Mutating a minibinder against a Sphingorhabdus DUF6471 protein

The target is a DUF6471 domain-containing protein from Sphingorhabdus sp.

Target sequence: MREKSAKQTSNYVSFPRNCIKKAMKGREVSYYALQKRLERRGLHYSTENLKNRINRGCFPADFMLECLSAIGETSVIWNIEEDRIKRELGLP

Starting binder: DDDDDDEDDNTWRLELRFGPEAINVYVYKGPDDIVHVIEFFADGSVDDEEKDDNEEDLEMAEYYLDLVLEEFGPLIEAYIRRLRRRAAQ

A model of the two together, with the target as the first chain:
């Protein structure tokens, strides 16, 4: 179950690895402001280190949750085009 | 298919919602039509609710739920752990 679903996910959707950046833009939170909010939560990053981690998109789940929480974002949303998925699955 | 620019009717929307007692996965067909919801609670219980009776839509929603659960399983588990820690205070 877990192995099969992981492969299917990678085939169809570029899930937004930039969800933190989208949340920052939507709530007008700069990297400096984010750094200060994370510092209050006991998480110490330089502003440049923070920017690099978020831009690379290679971060653990807890980092993502801390950032989203510090920004004040309560959801992550993806839009998927049905025709693309049906074609990749061989569905009419 | 030719009309997908007008209302995005051929677009599905997936949402992970971080709630105070649960993390929810919503599957929408188009902008507002909820097809399926799963709620994951800190105690390990799961509420699974189909909101539509269209068989094709339900099959597609189940497929999208599998994708979300596989891709974001670690995120869901991490959030559940945080809910458990908060409850233990």
């Amino acid at each position: 179950m877990r192995e099969k679903s992981a492969k299917q996910t990678s085939n169809y959707v570029s899930f937004p690895r930039n969800c933190i950046k989208k949340a920052m833009k939507g709530r007008e939170v700069s990297y400096y402001a984010l750094q200060k909010r994370l510092e209050r939560r006991g998480l110490h990053y330089s502003t440049e280190n923070l920017k690099n981690r978020i831009n690379r998109g290679c971060f653990p789940a807890d980092f993502m949750l801390e950032c989203l929480s510090a920004i004040g974002e309560t959801s992550v949303i993806w839009n998927i085009e049905e025709d693309r998925i049906k074609r990749e699955l061989g569905l009419p | 298919d030719d009309d997908d620019d007008d209302e995005d009717d051929n677009t599905w929307r997936l949402e992970l919602r971080f709630g105070p007692e649960a993390i929810n996965v919503y599957v929408y067909k188009g902008p507002d039509d909820i097809v399926h919801v799963i709620e994951f609670f800190a105690d390990g219980s799961v509420d699974d609710e189909e909101k539509d009776d269209n068989e094709e839509d339900l099959e597609m929603a189940e497929y999208y739920l599998d994708l979300v659960l596989e891709e974001f399983g670690p995120l869901i588990e991490a959030y559940i752990r945080r809910l458990r820690r908060r409850a233990a205070q």

All structures and outcomes described here were predicted by a model, and none was measured in an experiment.

The first candidate was L16Q/E70D. Binder L16, in the first strand, made a backbone hydrogen bond with target V76 and rested against target W78, while E70, in the helix, had no lasting contact. The result was a large predicted loss, and the model could not place the binder reliably. A polar glutamine probably suits the greasy surface around W78 poorly, though E70D may have contributed.

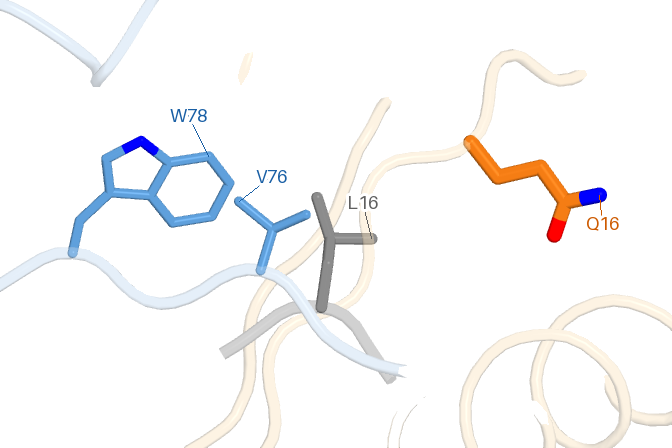
L16Q overlaid on the earlier pose near target V76 and W78, with the old side chain gray, the new one orange and target residues blue. The close-ups each come from a single predicted structure, whose polar contacts are dashed; some don't hold up in repeat predictions, and the text doesn't count them.

Next came E56I/D66Y, at two helix positions that made no regular contact with the target. Computed binding stayed about level, so the starting design remained the current lead. Neither new side chain engaged the target, which likely explains why the added hydrophobicity earned nothing.

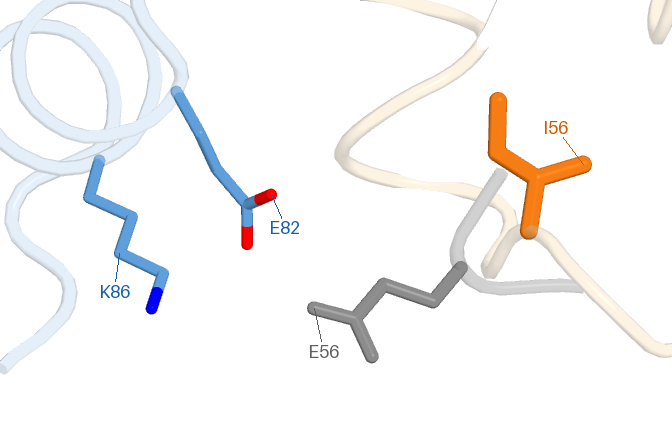
E56I with target E82 and K86.

In E15L/F18N/E70H, two strand residues changed along with E70. Binder E15 had lain against target S75 and I77. Binder F18 had nestled among target L65, L68, T74, S75 and V76, with a backbone hydrogen bond to T74. This candidate came out far behind in the prediction, with no dependable binding mode. Replacing an aromatic ring with a small amide in a largely nonpolar pocket is a plausible cause, but the three mutations could not be separated.

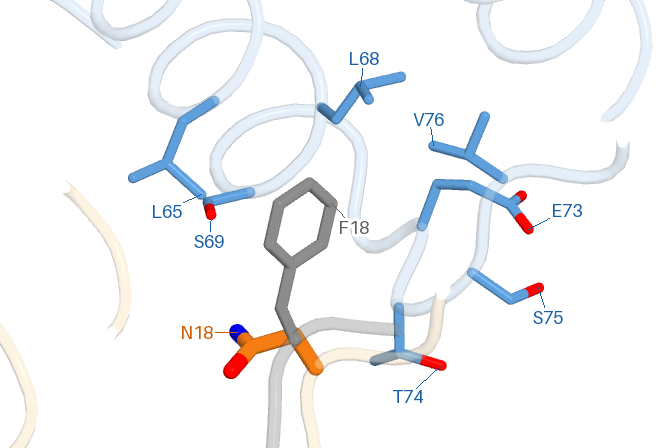
F18N with target L65, L68, S69 and E73 through V76.

E15L/L16S altered the neighboring binder residues that covered target S75 through W78. Computed binding went down sharply, and again no trustworthy complex emerged. Serine would offer target W78 little of leucine's nonpolar surface. E15L had now appeared in two large losses, however, so it was also a suspect.

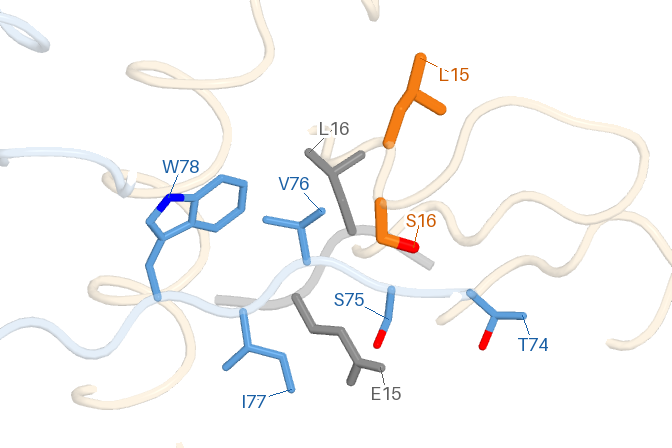
L16S and E15L overlaid on the earlier pose, beside target T74 through W78.

The next pair was L14W/F18N. Binder L14 had hydrogen bonded to the backbone of target W78 and packed against W78 and I80, while F18 filled the pocket by target L65 and L68. The pair was predicted to be deleterious. Both backbone hydrogen bonds survived, but the tryptophan leaned on target V76 instead, and the asparagine lost all of the phenylalanine's packing. Strand pairing alone was apparently not enough without well-fitted side chains.

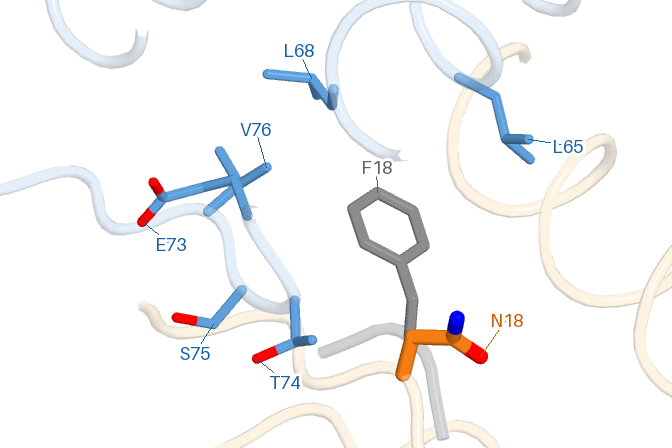
F18N with target L65, L68 and E73 through V76.

W12V/E70L changed one residue in the strand and one in the helix. Binder W12 had paired with the backbone of target I80 and both hydrogen bonded to and packed against target E82, whereas E70 was uninvolved. This gave a predicted gain and became the current lead. The binder shifted, V12 kept the backbone bond while touching target I80 and E82, and L70 reached target I85, E88 and L89. Binder K29 also formed a salt bridge with target E82. Leucine plausibly suited that partly hydrophobic helix face better than a glutamate near E88 would, although neither mutation was tested alone.

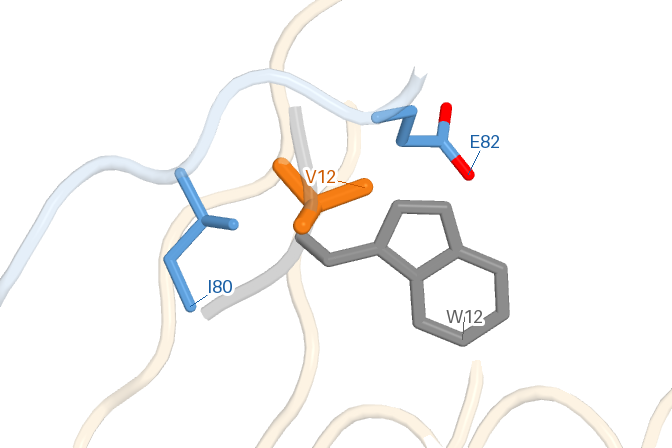
W12V with target I80 and E82.

On that background, V12W/Y64A/V68F restored the tryptophan and changed two helix residues. Binder V12 had contacted target I80 and E82, Y64 now only grazed E82, and V68 had no persistent partner. Computed binding went up, and this candidate took over as the current lead. The pose moved again. W12 regained its hydrogen bond to target E82 and packed on I85, F68 settled against target W78, and A64 sat lightly by W78, I80 and I85. Removing the tyrosine may have made room for the helix to seat differently while the new ring covered W78, but the credit belongs to the set.

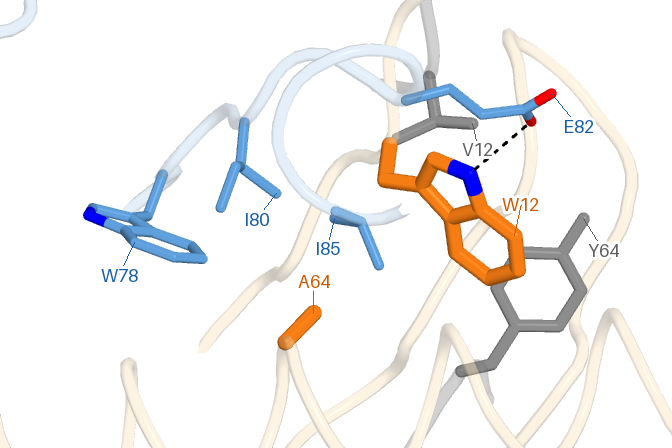
V12W and Y64A with target W78, I80, E82 and I85.

R13N/E59F/Y63L followed. Binder R13 had rested on target I77, E59 on L89, and Y63 across I85, E88 and L89. The prediction was essentially unchanged, and the current lead was kept. N13 only brushed the target strand and F59 found no stable partner, but L63 still reached target I85 and L89. Binder L67 picked up target I85 and E88 while leaving W78, so the helix may simply have exchanged comparable contacts.

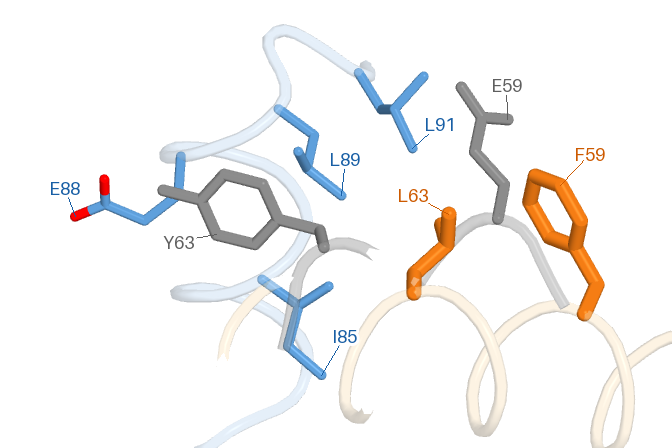
Y63L and E59F with target I85, E88, L89 and L91.

D8V/F18L/A64I combined a loop residue that made no contact, the pocket-filling F18, and the alanine lying loosely near target W78, I80 and I85. It came out behind in the prediction. V8 stayed uninvolved. L18 kept its backbone bond and packing with target T74 but no longer reached L65, L68, S75 or V76, suggesting that even a hydrophobic substitute needs the ring's reach. I64 packed on target I80 and I85, yet any benefit from that was outweighed.

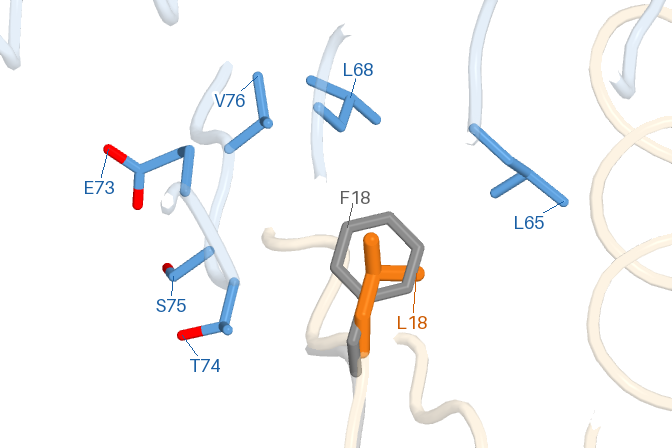
F18L with target L65, L68 and E73 through V76.

N10Y/A64W put aromatics at two positions. Binder N10, in the loop before the first strand, had hydrogen bonded to the backbone of target E82 and D83, while A64 made only glancing contacts. The outcome was a predicted loss. Y10 did not hold on to the target, W64 touched target I80, and binder W12 lost its hydrogen bond and packing with target E82. Either large ring could have pushed this end of the strand out of place.

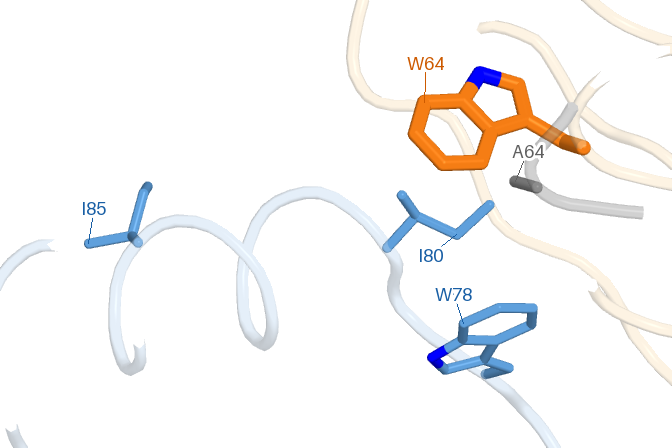
A64W with target W78, I80 and I85.

E15Q/A64V was more conservative, changing the binder glutamate that lay on target S75 and I77 and slightly enlarging the alanine. Computed binding went down. Q15 hydrogen bonded to target S75 and stayed on I77, and V64 packed against target W78, I80 and I85, so the local contacts did not explain the decline. Still, all three larger replacements for A64 had come in losing candidates. That suggests the site preferred a small residue in this pose, although each had companion mutations.

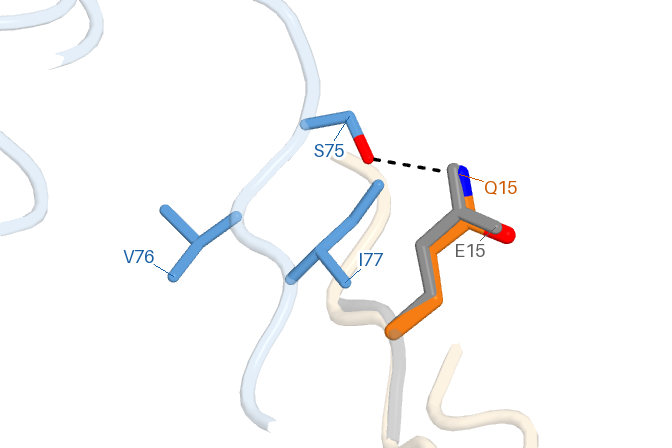
E15Q with target S75, V76 and I77.

In E7V/M60L, binder E7 was a loop residue with no target partner, and M60 lay against target E82, I85 and K86. The pair was predicted to be neutral and was not carried forward. V7 made no contact, and L60 met the same residues as the methionine, as might be expected of a similarly sized nonpolar side chain.

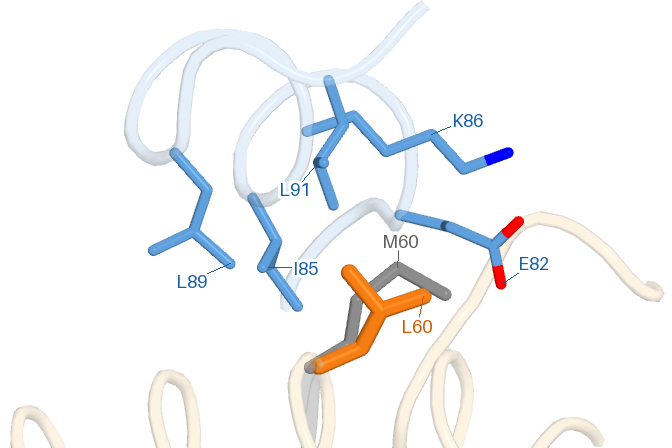
M60L with target E82, I85, K86, L89 and L91.

N10Q/M60F/F72I revisited the loop asparagine bonded to target E82 and D83 and the methionine on E82, I85 and K86. It also replaced binder F72, which spanned target F15, C19, M64, V76 and W78. Computed binding hardly moved, leaving the current lead in place. Q10 kept the backbone bond to target E82 and added packing there, F60 retained the methionine's partners, and I72 lost touch with the target. Losing so much packing at no net cost was surprising. New contacts from binder D9 to target E81 and D83 may have helped offset it.

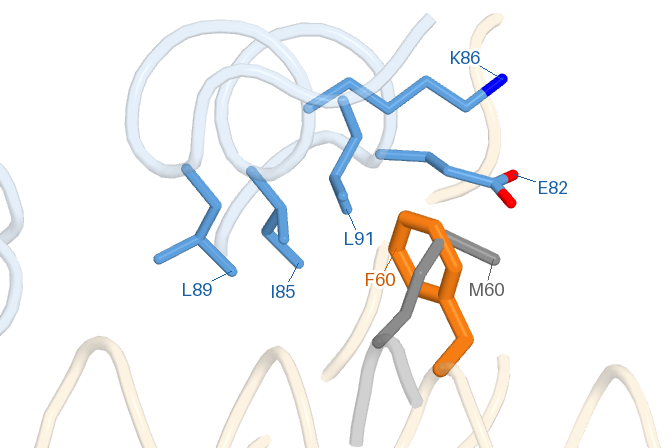
M60F with target E82, I85, K86, L89 and L91.

N10I/E71Q changed the same loop asparagine together with binder E71, which had rested on target F15. This candidate came out ahead in the prediction and became the current lead. I10 preserved the backbone bond to target E82 and packed against that residue, Q71 lay against target W78, and binder T11 gained a hydrogen bond to target E81. Isoleucine favors extended backbones and may have steadied the end of the strand, while a neutral glutamine may sit more comfortably by a tryptophan. Either could account for the gain.

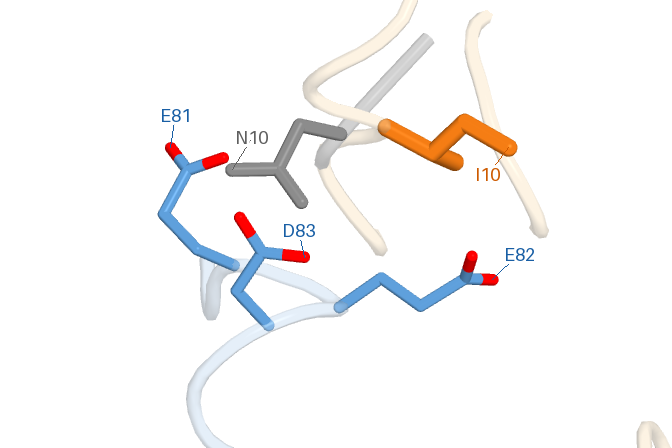
N10I with target E81, E82 and D83.

Y63L/A78G/R82H lay entirely in the binder's helix. Y63 had covered target I85, E88 and L89, and A78 had touched A61 and D62. R82 had packed on target L65, formed a salt bridge with E66 and hydrogen bonded to S69, despite being near the like-charged R41. The combination was predicted to be strongly deleterious. L63 contacted target L89 and L91, but G78 and H82 both disengaged. Since Y63L had earlier appeared in a neutral candidate, the other two were likelier causes. Glycine tends to weaken a helix, and histidine lacks arginine's reach and dependable charge.

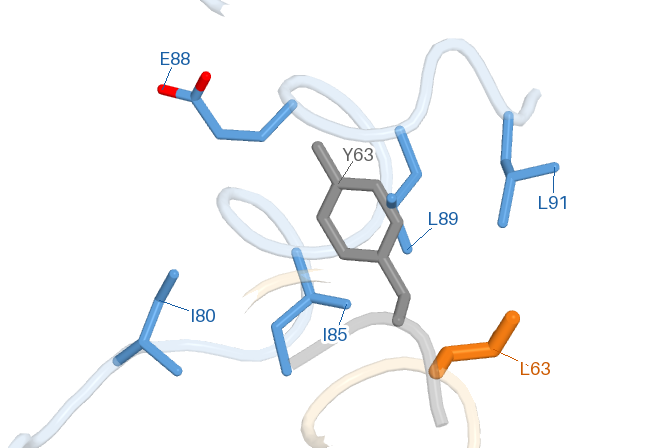
Y63L with target I80, I85, E88, L89 and L91.

D1S/E59R changed the binder's first residue, which had no contact, and the glutamate resting on target L89. There was no appreciable predicted gain or loss. S1 remained uninvolved and R59 only skimmed target L89 and L91, so the charge at this edge position seemed to matter little.

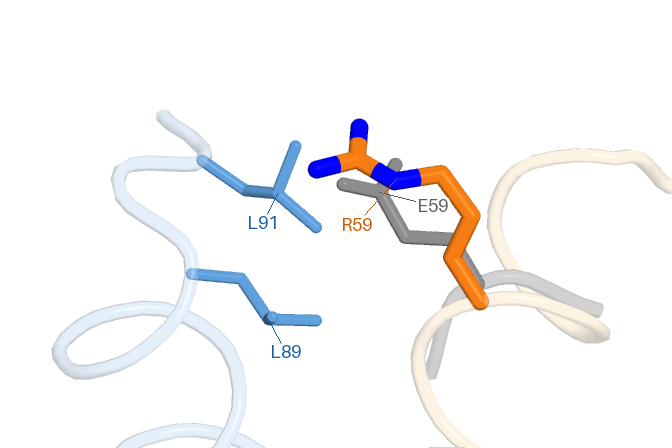
E59R with target L89 and L91.

The best design overall was the N10I/E71Q candidate, which carried N10I/Y64A/V68F/E70L/E71Q relative to the start and was far ahead of it in the prediction. Its interface was modelled with confidence, although L70 no longer made a steady target contact.

Final binder: DDDDDDEDDITWRLELRFGPEAINVYVYKGPDDIVHVIEFFADGSVDDEEKDDNEEDLEMAEYALDLFLLQFGPLIEAYIRRLRRRAAQ

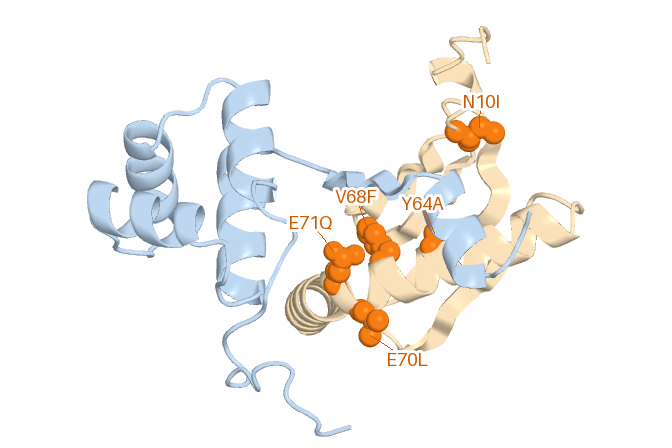
The final complex, with the target pale blue, the binder pale orange and side chains that differ from the start shown as orange spheres.

Taken together, the predictions favored a binder strand paired with the target backbone at T74, V76, W78, I80 and E82, backed by fitted side chains. On the binder, that meant isoleucine at 10, tryptophan at 12 (valine also appeared in a gain), leucines at 14 and 16, glutamate at 15, and phenylalanine at 18 reaching target L65 and L68. Along the binder's helix, they favored a small residue at 64, F68 and Q71 against target W78, nonpolar side chains at 60 and 63 facing target I85 and its neighbors, and A78 and R82 near target D62 and E66. They disfavored polar replacements at binder 16, smaller residues at 18, added bulk at 14 or 64, and glycine at 78 combined with loss of R82. Because the mutations always came in groups, each single-position preference remains an inference.